# Designing a minibinder against a Luteococcus SRPBCC family protein

The target was an SRPBCC family protein from Luteococcus, possibly a single domain of it.

Target sequence: MTMQYTCEAEIAVARARVVELMADGNRAAEWMPGLASYRAVEGERGRPGSVSELRFDGVPGSGEMIEKVERRDEEHLDVVYLLGPVRNVVHNRFVELPDGRTQWTAEHIFHLPPGMVEGIGEQGQAGFRTNTQRSMETFKAWCEANA

Starting binder: MSLEDELFDVLRSFVKAYDPGADFAFLLVAYILRKHGYPTEDFEERASAVLSDEDATAAEIYEAFKEAIERVLEAKR

Predicted structure:
Amino acid sequence: MTMQYTCEAEIAVARARVVELMADGNRAAEWMPGLASYRAVEGERGRPGSVSELRFDGVPGSGEMIEKVERRDEEHLDVVYLLGPVRNVVHNRFVELPDGRTQWTAEHIFHLPPGMVEGIGEQGQAGFRTNTQRSMETFKAWCEANA
Amino acid sequence: MSLEDELFDVLRSFVKAYDPGADFAFLLVAYILRKHGYPTEDFEERASAVLSDEDATAAEIYEAFKEAIERVLEAKR
């Protein structure tokens, strides 16, 4: 089963700076406050082809989230997040607006094994989309404060 | 580790601090409950309602998920 949605945010920061700030893994815990560790398992953390582990407070061992970066350049960040049986594919686009702001578009695809949930209806998808939008607004605010 | 402990560990880890984490918490809680033979419709409905509330804080989401889990576990006792 799959569930898919797209969220957007406009950031009052130039695209190059937005991409730079998002890519700075040493600062990830500043906009992801529960992040306890972020370390490379394969390749270099955050670079295309890399595999990294993210640990959040209170999840020992098998609760680790795996990040696979498939593409990262001036306009794109394509990642896959794995946690247990959940696979979340995220396609990010960054477009520089004429006034020097950045339009950030994030397409989320969740791949769920059969029987994992009873069913994701319209309210469930709206909840996931609202939660994703909330997290994007958090990064936007942090990015604007740290530009 | 008890089932309740496992479920609440998921909440502490993925709801408190990281907004995409609540999506993963939703899915993992549902998965764990179904693995242990619990129906998940009530949890899914309640969790979806709080996640779709634009004004909900992380603390409110955490408490709503916890309460929904407690309802499911109590109903089967």

All structures and effects on binding here were computed from a model's assessment of the interface, not measured.

## Helix 2 and helix 3

The first candidate, D19F, improved predicted binding and became the best design so far. At the start of binder helix 2, Asp19 had made a backbone hydrogen bond to target Asn131, which Phe19 only grazed. Trading a charge for an aromatic ring may have suited the site, but these contacts did not explain the gain.

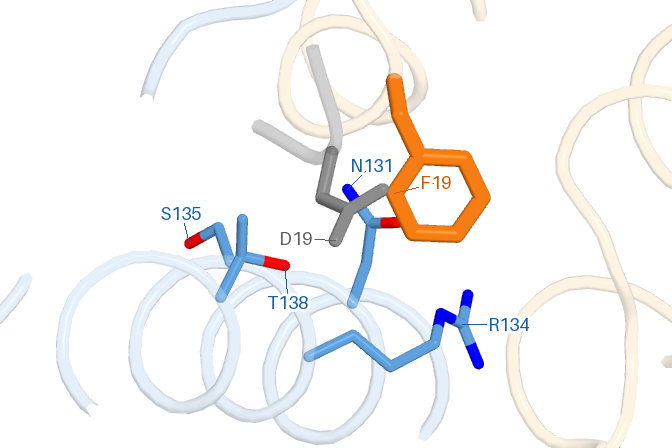
D19F near target Asn131, Arg134, Ser135 and Thr138, with the old side chain gray, the new one orange and target residues blue. Here and below, any dashes link polar atoms that lie close in one sampled model; the text counts only contacts that most of the models share.

With F24H+L27M, predicted binding was far weaker, and the model could not place the binder reliably. In helix 2, Phe24 had rested against target Met65, Leu83, Val86, Asn88 and Phe110, and Leu27 against Val86, Phe110, Leu112 and Phe128. Polar histidine plausibly suited this greasy surface poorly, although the flexible methionine could also have contributed.

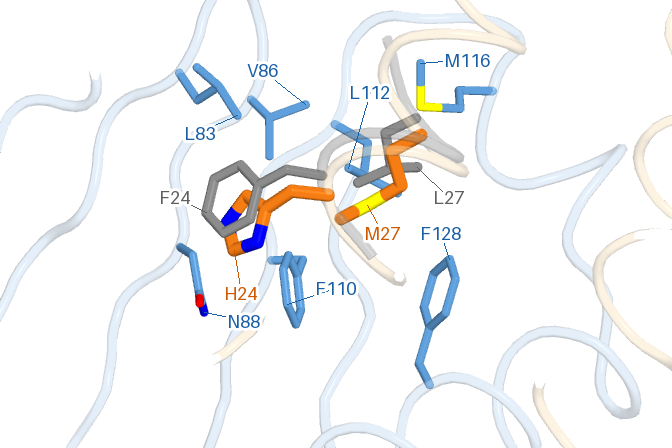
F24H+L27M with target Leu83, Val86, Asn88, Phe110, Leu112 and Phe128.

E41M+L51K+E54L also ranked far worse. Binder Leu51, in helix 3, had lain against target Gly127, Phe128 and Asn131, with a backbone hydrogen bond to Arg134. Neither Lys51 nor Met41 held a lasting contact, though Leu54 reached target Arg134. Since Glu41 and Glu54 had been marginal, putting a charge in place of Leu51 was the likeliest cause.

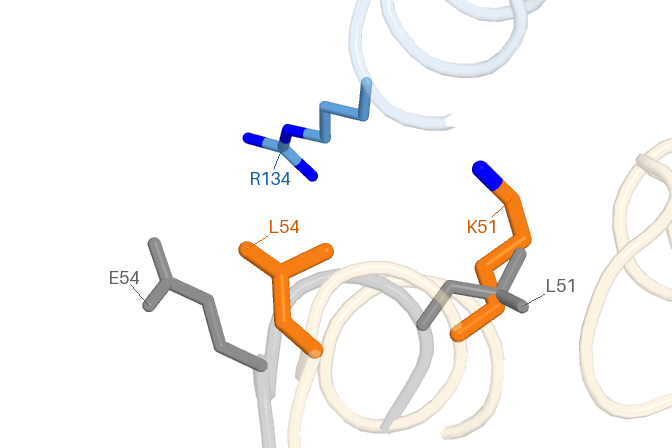
L51K+E54L near target Arg134, with the old binder overlaid on the new pose.

## Helix 1

S13R made a far better predicted binder and was carried forward. Ser13, in binder helix 1, had only skimmed target Phe56, Asp57 and Ser62. The longer, positive arginine lay against Asp57 and formed a salt bridge with it, while binder Lys16 gained contact with target Gly34. Reach and complementary charge probably both helped at this acidic loop.

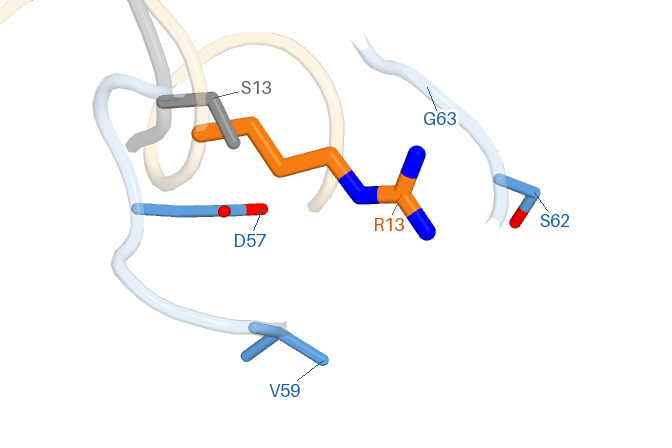
S13R beside target Asp57, Val59, Ser62 and Gly63.

## Helix 2 and the target's sheet

Predicted binding dropped sharply with L27Y+R34L. Binder Tyr27 kept the leucine's partners and added target Met3, Met116 and Ile120, but a bulky ring with a hydroxyl may have fitted this nonpolar site poorly. Binder Leu34 touched target Met116, giving up the arginine's salt bridge to Glu118 and hydrogen bond to the Gly115 backbone. Either mutation could have been responsible.

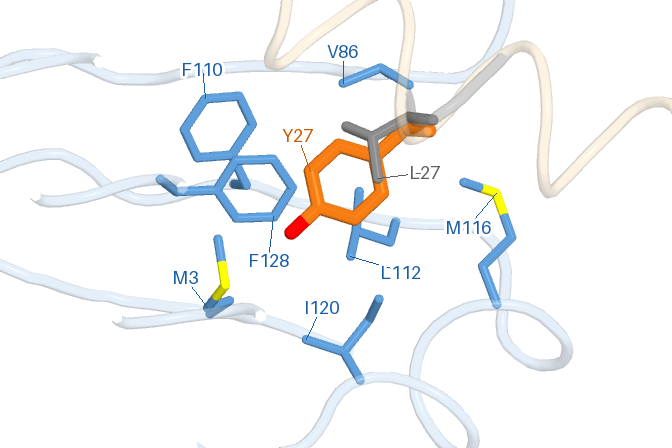
L27Y among target Met3, Val86, Phe110, Leu112, Met116, Ile120 and Phe128.

The candidate carrying F24Y was predicted to bind worse. Binder Tyr24 kept most of the phenylalanine's neighbors, exchanged target Tyr81 for Phe110 and hydrogen bonded to Asn88. Contacts also shifted around binder residues 16 to 19. The new bond perhaps failed to repay the cost of burying a hydroxyl in largely hydrophobic surroundings.

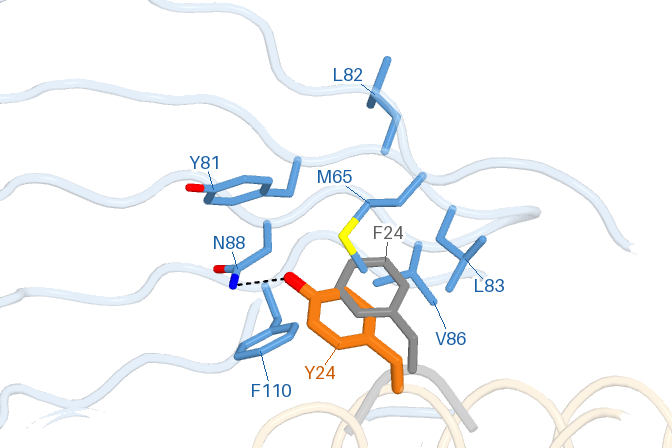
F24Y with target Met65, Tyr81, Leu83, Val86, Asn88 and Phe110.

For P20A+Y31M, predicted binding was greatly reduced. Binder Pro20 had sat against target Phe56 and Met65, whereas Ala20 merely brushed Asn131 and Ser135, and neighboring Phe19 lost target Asn88 and His108. Binder Met31 retained the tyrosine's partners, Pro85 and Met116. That pointed, without proof, to the small alanine leaving the start of helix 2 poorly seated.

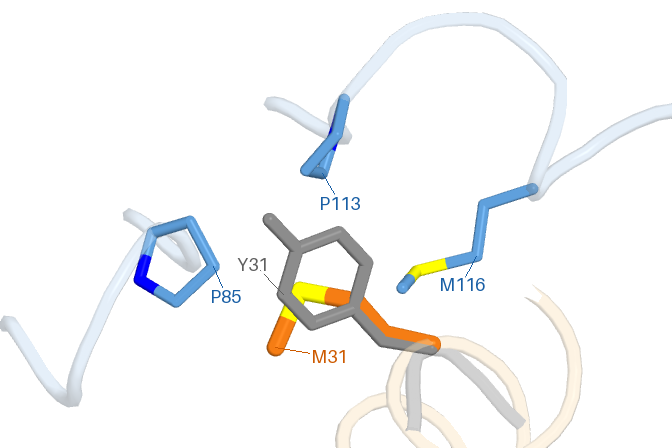
Y31M beside target Pro85, Pro113 and Met116.

## The binder's contacts along the target helix

S52V ranked far worse than the best design so far. At the end of binder helix 3, Ser52 had lightly touched target Ala126, Gly127 and Thr130, while valine settled against Gln123, Ala126 and Gly127. Binder Arg13 also gained a hydrogen bond to the target Gly63 backbone. These added contacts offered no explanation for the loss.

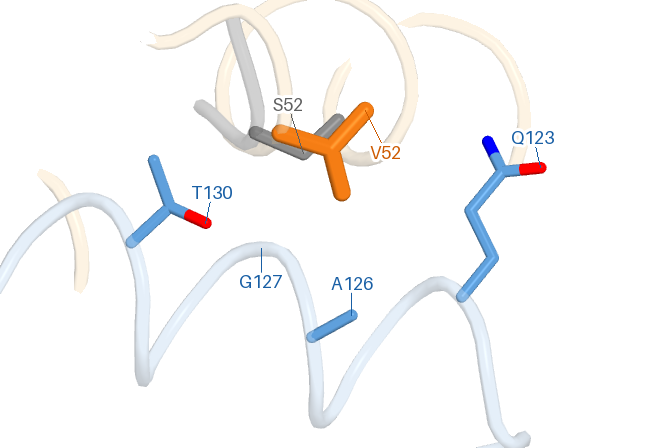
S52V facing target Gln123, Ala126, Gly127 and Thr130.

P20Y+D23Y gave a much poorer predicted binder, with no dependable placement on the target. Binder Pro20 had contacted target Phe56 and Met65, and Asp23 had fitted against Phe128 while hydrogen bonding to Asn131. Two large rings about a turn apart may have been too much for the space between the target's sheet and helix.

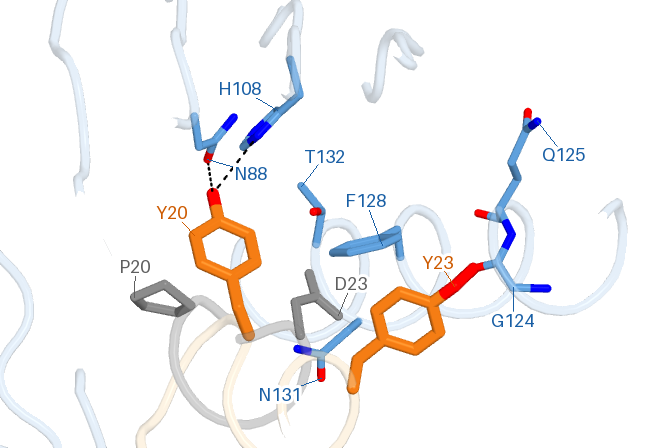
P20Y+D23Y near target Asn88, His108, Phe128, Asn131 and Thr132.

Y18S+S48G+L51M weakened predicted binding considerably. Binder Tyr18 had leaned on target Arg134 and made a backbone hydrogen bond to Asn131, but serine only grazed Pro33. Gly48 loosened the serine's contact with target Gln123, and Met51 kept Gly127 and Phe128 while losing Asn131 and Arg134. Glycine tends to destabilize helices, so helix 3 may have suffered in both rigidity and fit.

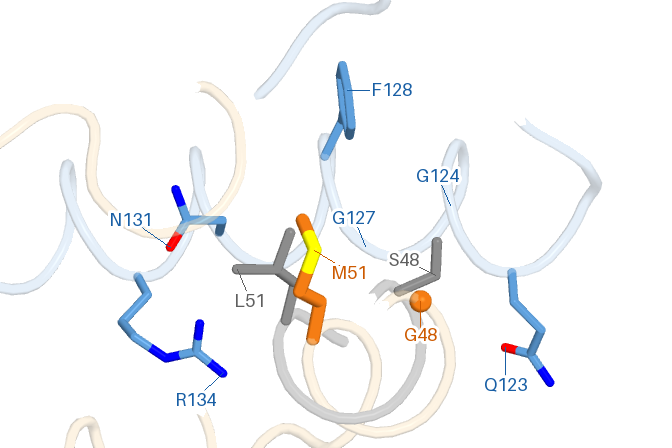
S48G+L51M along target Gln123, Gly124, Gly127, Phe128, Asn131 and Arg134.

Y18S+P20R+D23N strengthened predicted binding, and all three mutations were kept. Binder Arg20 left the proline's partners, Phe56 and Met65, to lie against target Tyr81 and His108, hydrogen bonding to Asn88 and, through its backbone, to Ser135. Neutral Asn23 exchanged the aspartate's bond to target Asn131 for bonds to Thr132 and the Phe128 backbone.

Binder Ser18 contributed little direct contact, while Phe19 moved from target Tyr81 and Asn88 to Asn131 and Arg134. A flexible arginine and an uncharged amide seemed well matched to this partly polar region, though no mutation was tested alone. Y18S was evidently tolerable in this company.

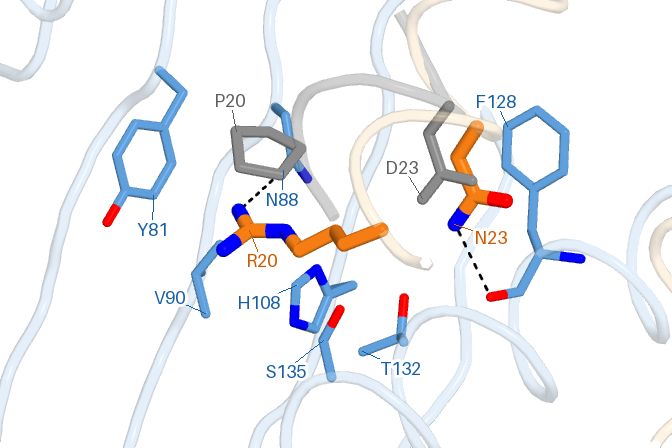
P20R+D23N with target Tyr81, Asn88, His108, Phe128, Thr132 and Ser135.

## The rim of the interface

Y31I+A49S left predicted binding essentially unchanged and was not adopted. Binder Ile31 covered target Pro85 and Met116 as tyrosine had, suggesting that this spot did not require a ring. Ser49, like the alanine, hardly reached target Gln123. Binder Arg34 lost its salt bridge to target Glu118 at no evident net cost.

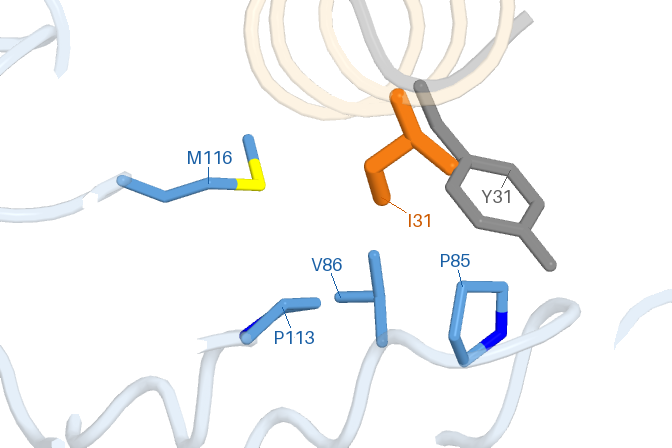
Y31I near target Pro85, Val86, Pro113 and Met116.

D9S+S52V ranked better and became the best design so far. Asp9, in binder helix 1, had sat near the like-charged target Asp57, and serine removed that pairing without making a lasting contact. Val52 replaced the serine's light touch with closer contact to target Gln123, Ala126 and Gly127, while binder Leu27 gained Met116 and Ile120.

Relief of charge repulsion was a plausible reason. However, S52V alone had ranked far worse with the same partners on an earlier background, so either D9S outweighed it or the intervening mutations changed its effect.

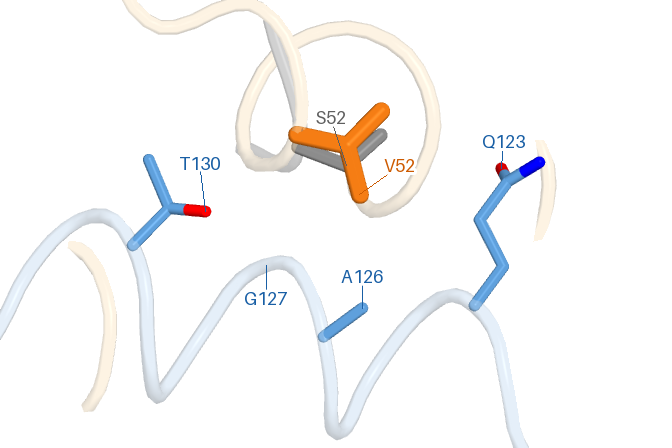
S52V with target Gln123, Ala126, Gly127 and Thr130.

## The hydrophobic faces of helices 1 and 2

With A30L, the design was predicted to bind far worse. Ala30, in binder helix 2, had scarcely met target Met116, and leucine added only a glancing contact with Ile120. The contacts explained little, though the extra bulk may have disturbed how the binder's own helices fitted together.

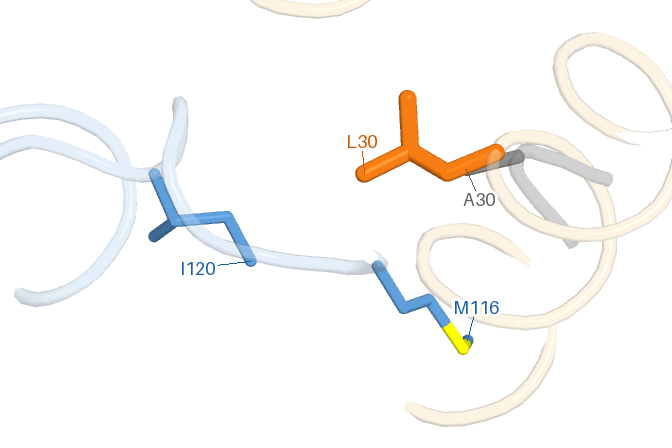
A30L near target Met116 and Ile120.

F14L greatly reduced predicted binding. In helix 1, Phe14 had spanned target Phe56, Gly63 and Leu83, but leucine reached only Leu83. Elsewhere, binder Arg13 lost target Gly63, Arg20 lost Tyr81 and Leu27 lost Ile120. Hydrophobicity alone was apparently insufficient here, where the broad ring bridged the patch.

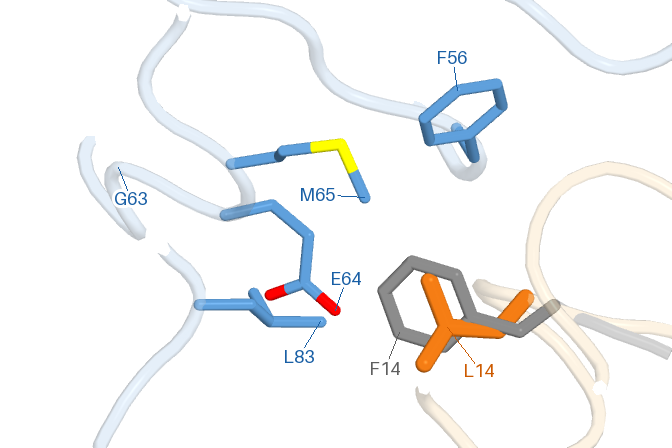
F14L with target Phe56, Gly63, Met65 and Leu83.

## Helix ends and loops

A17P+A30L+E54P yielded a poorer predicted binder. Ala17, at the end of binder helix 1, had touched target Phe56, whereas proline only brushed Pro33. Leu30 held no lasting contact, and Pro54 lost the glutamate's backbone hydrogen bond to target Arg134. The prolines may have distorted the backbone, but A30L had already caused a large loss alone, so their share was unclear.

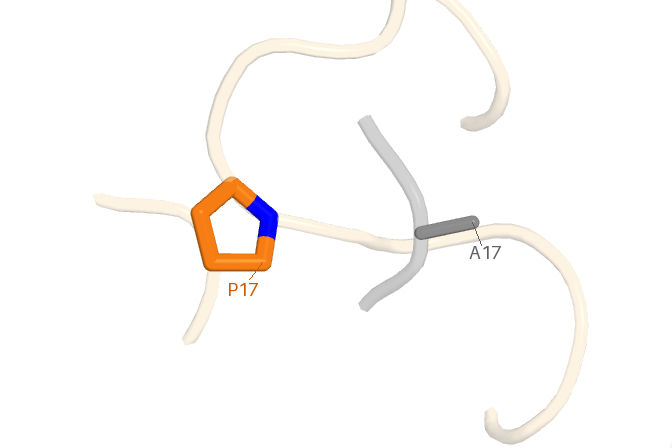
A17P with the old binder overlaid on the new pose and no target residue close enough to be drawn.

Predicted binding was weaker with D53K. In the loop after binder helix 3, lysine kept the aspartate's backbone hydrogen bond to target Arg134, although binder Ala17 lost its contact with target Phe56. The local contacts did not account for the result, but reversing the charge near a positive arginine may have been unfavorable.

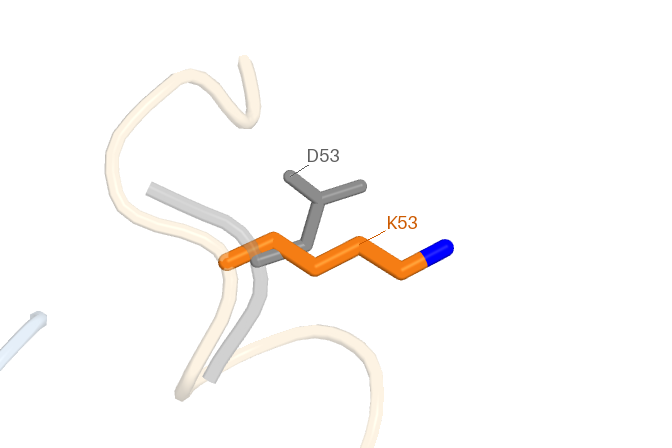
D53K, with no target residue close enough to be drawn.

## The complete interface

The best design overall carried D9S+S13R+Y18S+D19F+P20R+D23N+S52V. It ranked far better than the start and had a confidently predicted interface.

Final binder: MSLEDELFSVLRRFVKASFRGANFAFLLVAYILRKHGYPTEDFEERASAVLVDEDATAAEIYEAFKEAIERVLEAKR

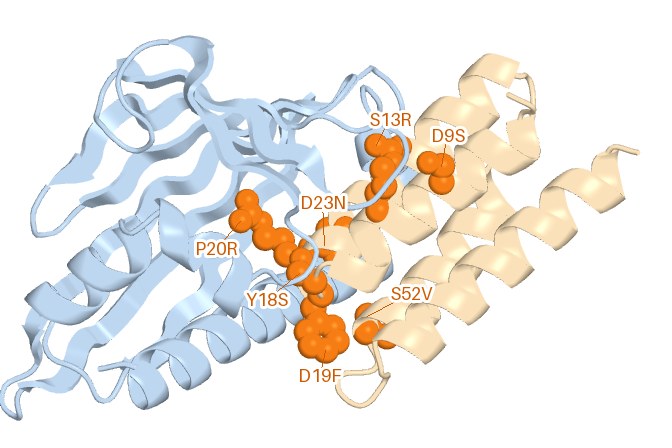
The final complex, with the target pale blue, the binder pale orange and side chains that differ from the start as orange spheres.

## What this target wants from a binder

The predictions favored a closely fitted hydrophobic center. That meant binder Phe14 across target Phe56 and Leu83, Phe24 on the sheet around Met65, Val86 and Phe110, and Leu27 against Leu112 and Phe128. Binder Phe26 and Leu51 also covered target Phe128, though Phe26 was never varied and positions 27 and 51 changed only in combinations. Binder position 31 appeared to accept isoleucine as well as tyrosine.

Around that center, the predictions favored arginine at binder position 13 near target Asp57, and phenylalanine over aspartate at 19. Arg20 and Asn23 were favored as part of a set, hydrogen bonding to target Asn88 and Thr132 respectively. Neutral Ser9 was favored together with Val52, whose own value remained uncertain. The binder loop after helix 3 held target Arg134 through backbone hydrogen bonds.

The predictions argued against shrinking binder Phe14, adding polarity at 24, enlarging Ala30 or placing lysine at 53. Less directly, they disfavored paired tyrosines at 20 and 23, a charge at 51 and glycine at 48. Extra contacts alone were a poor guide to predicted binding, which seemed to depend more on matching each site's size, polarity and charge.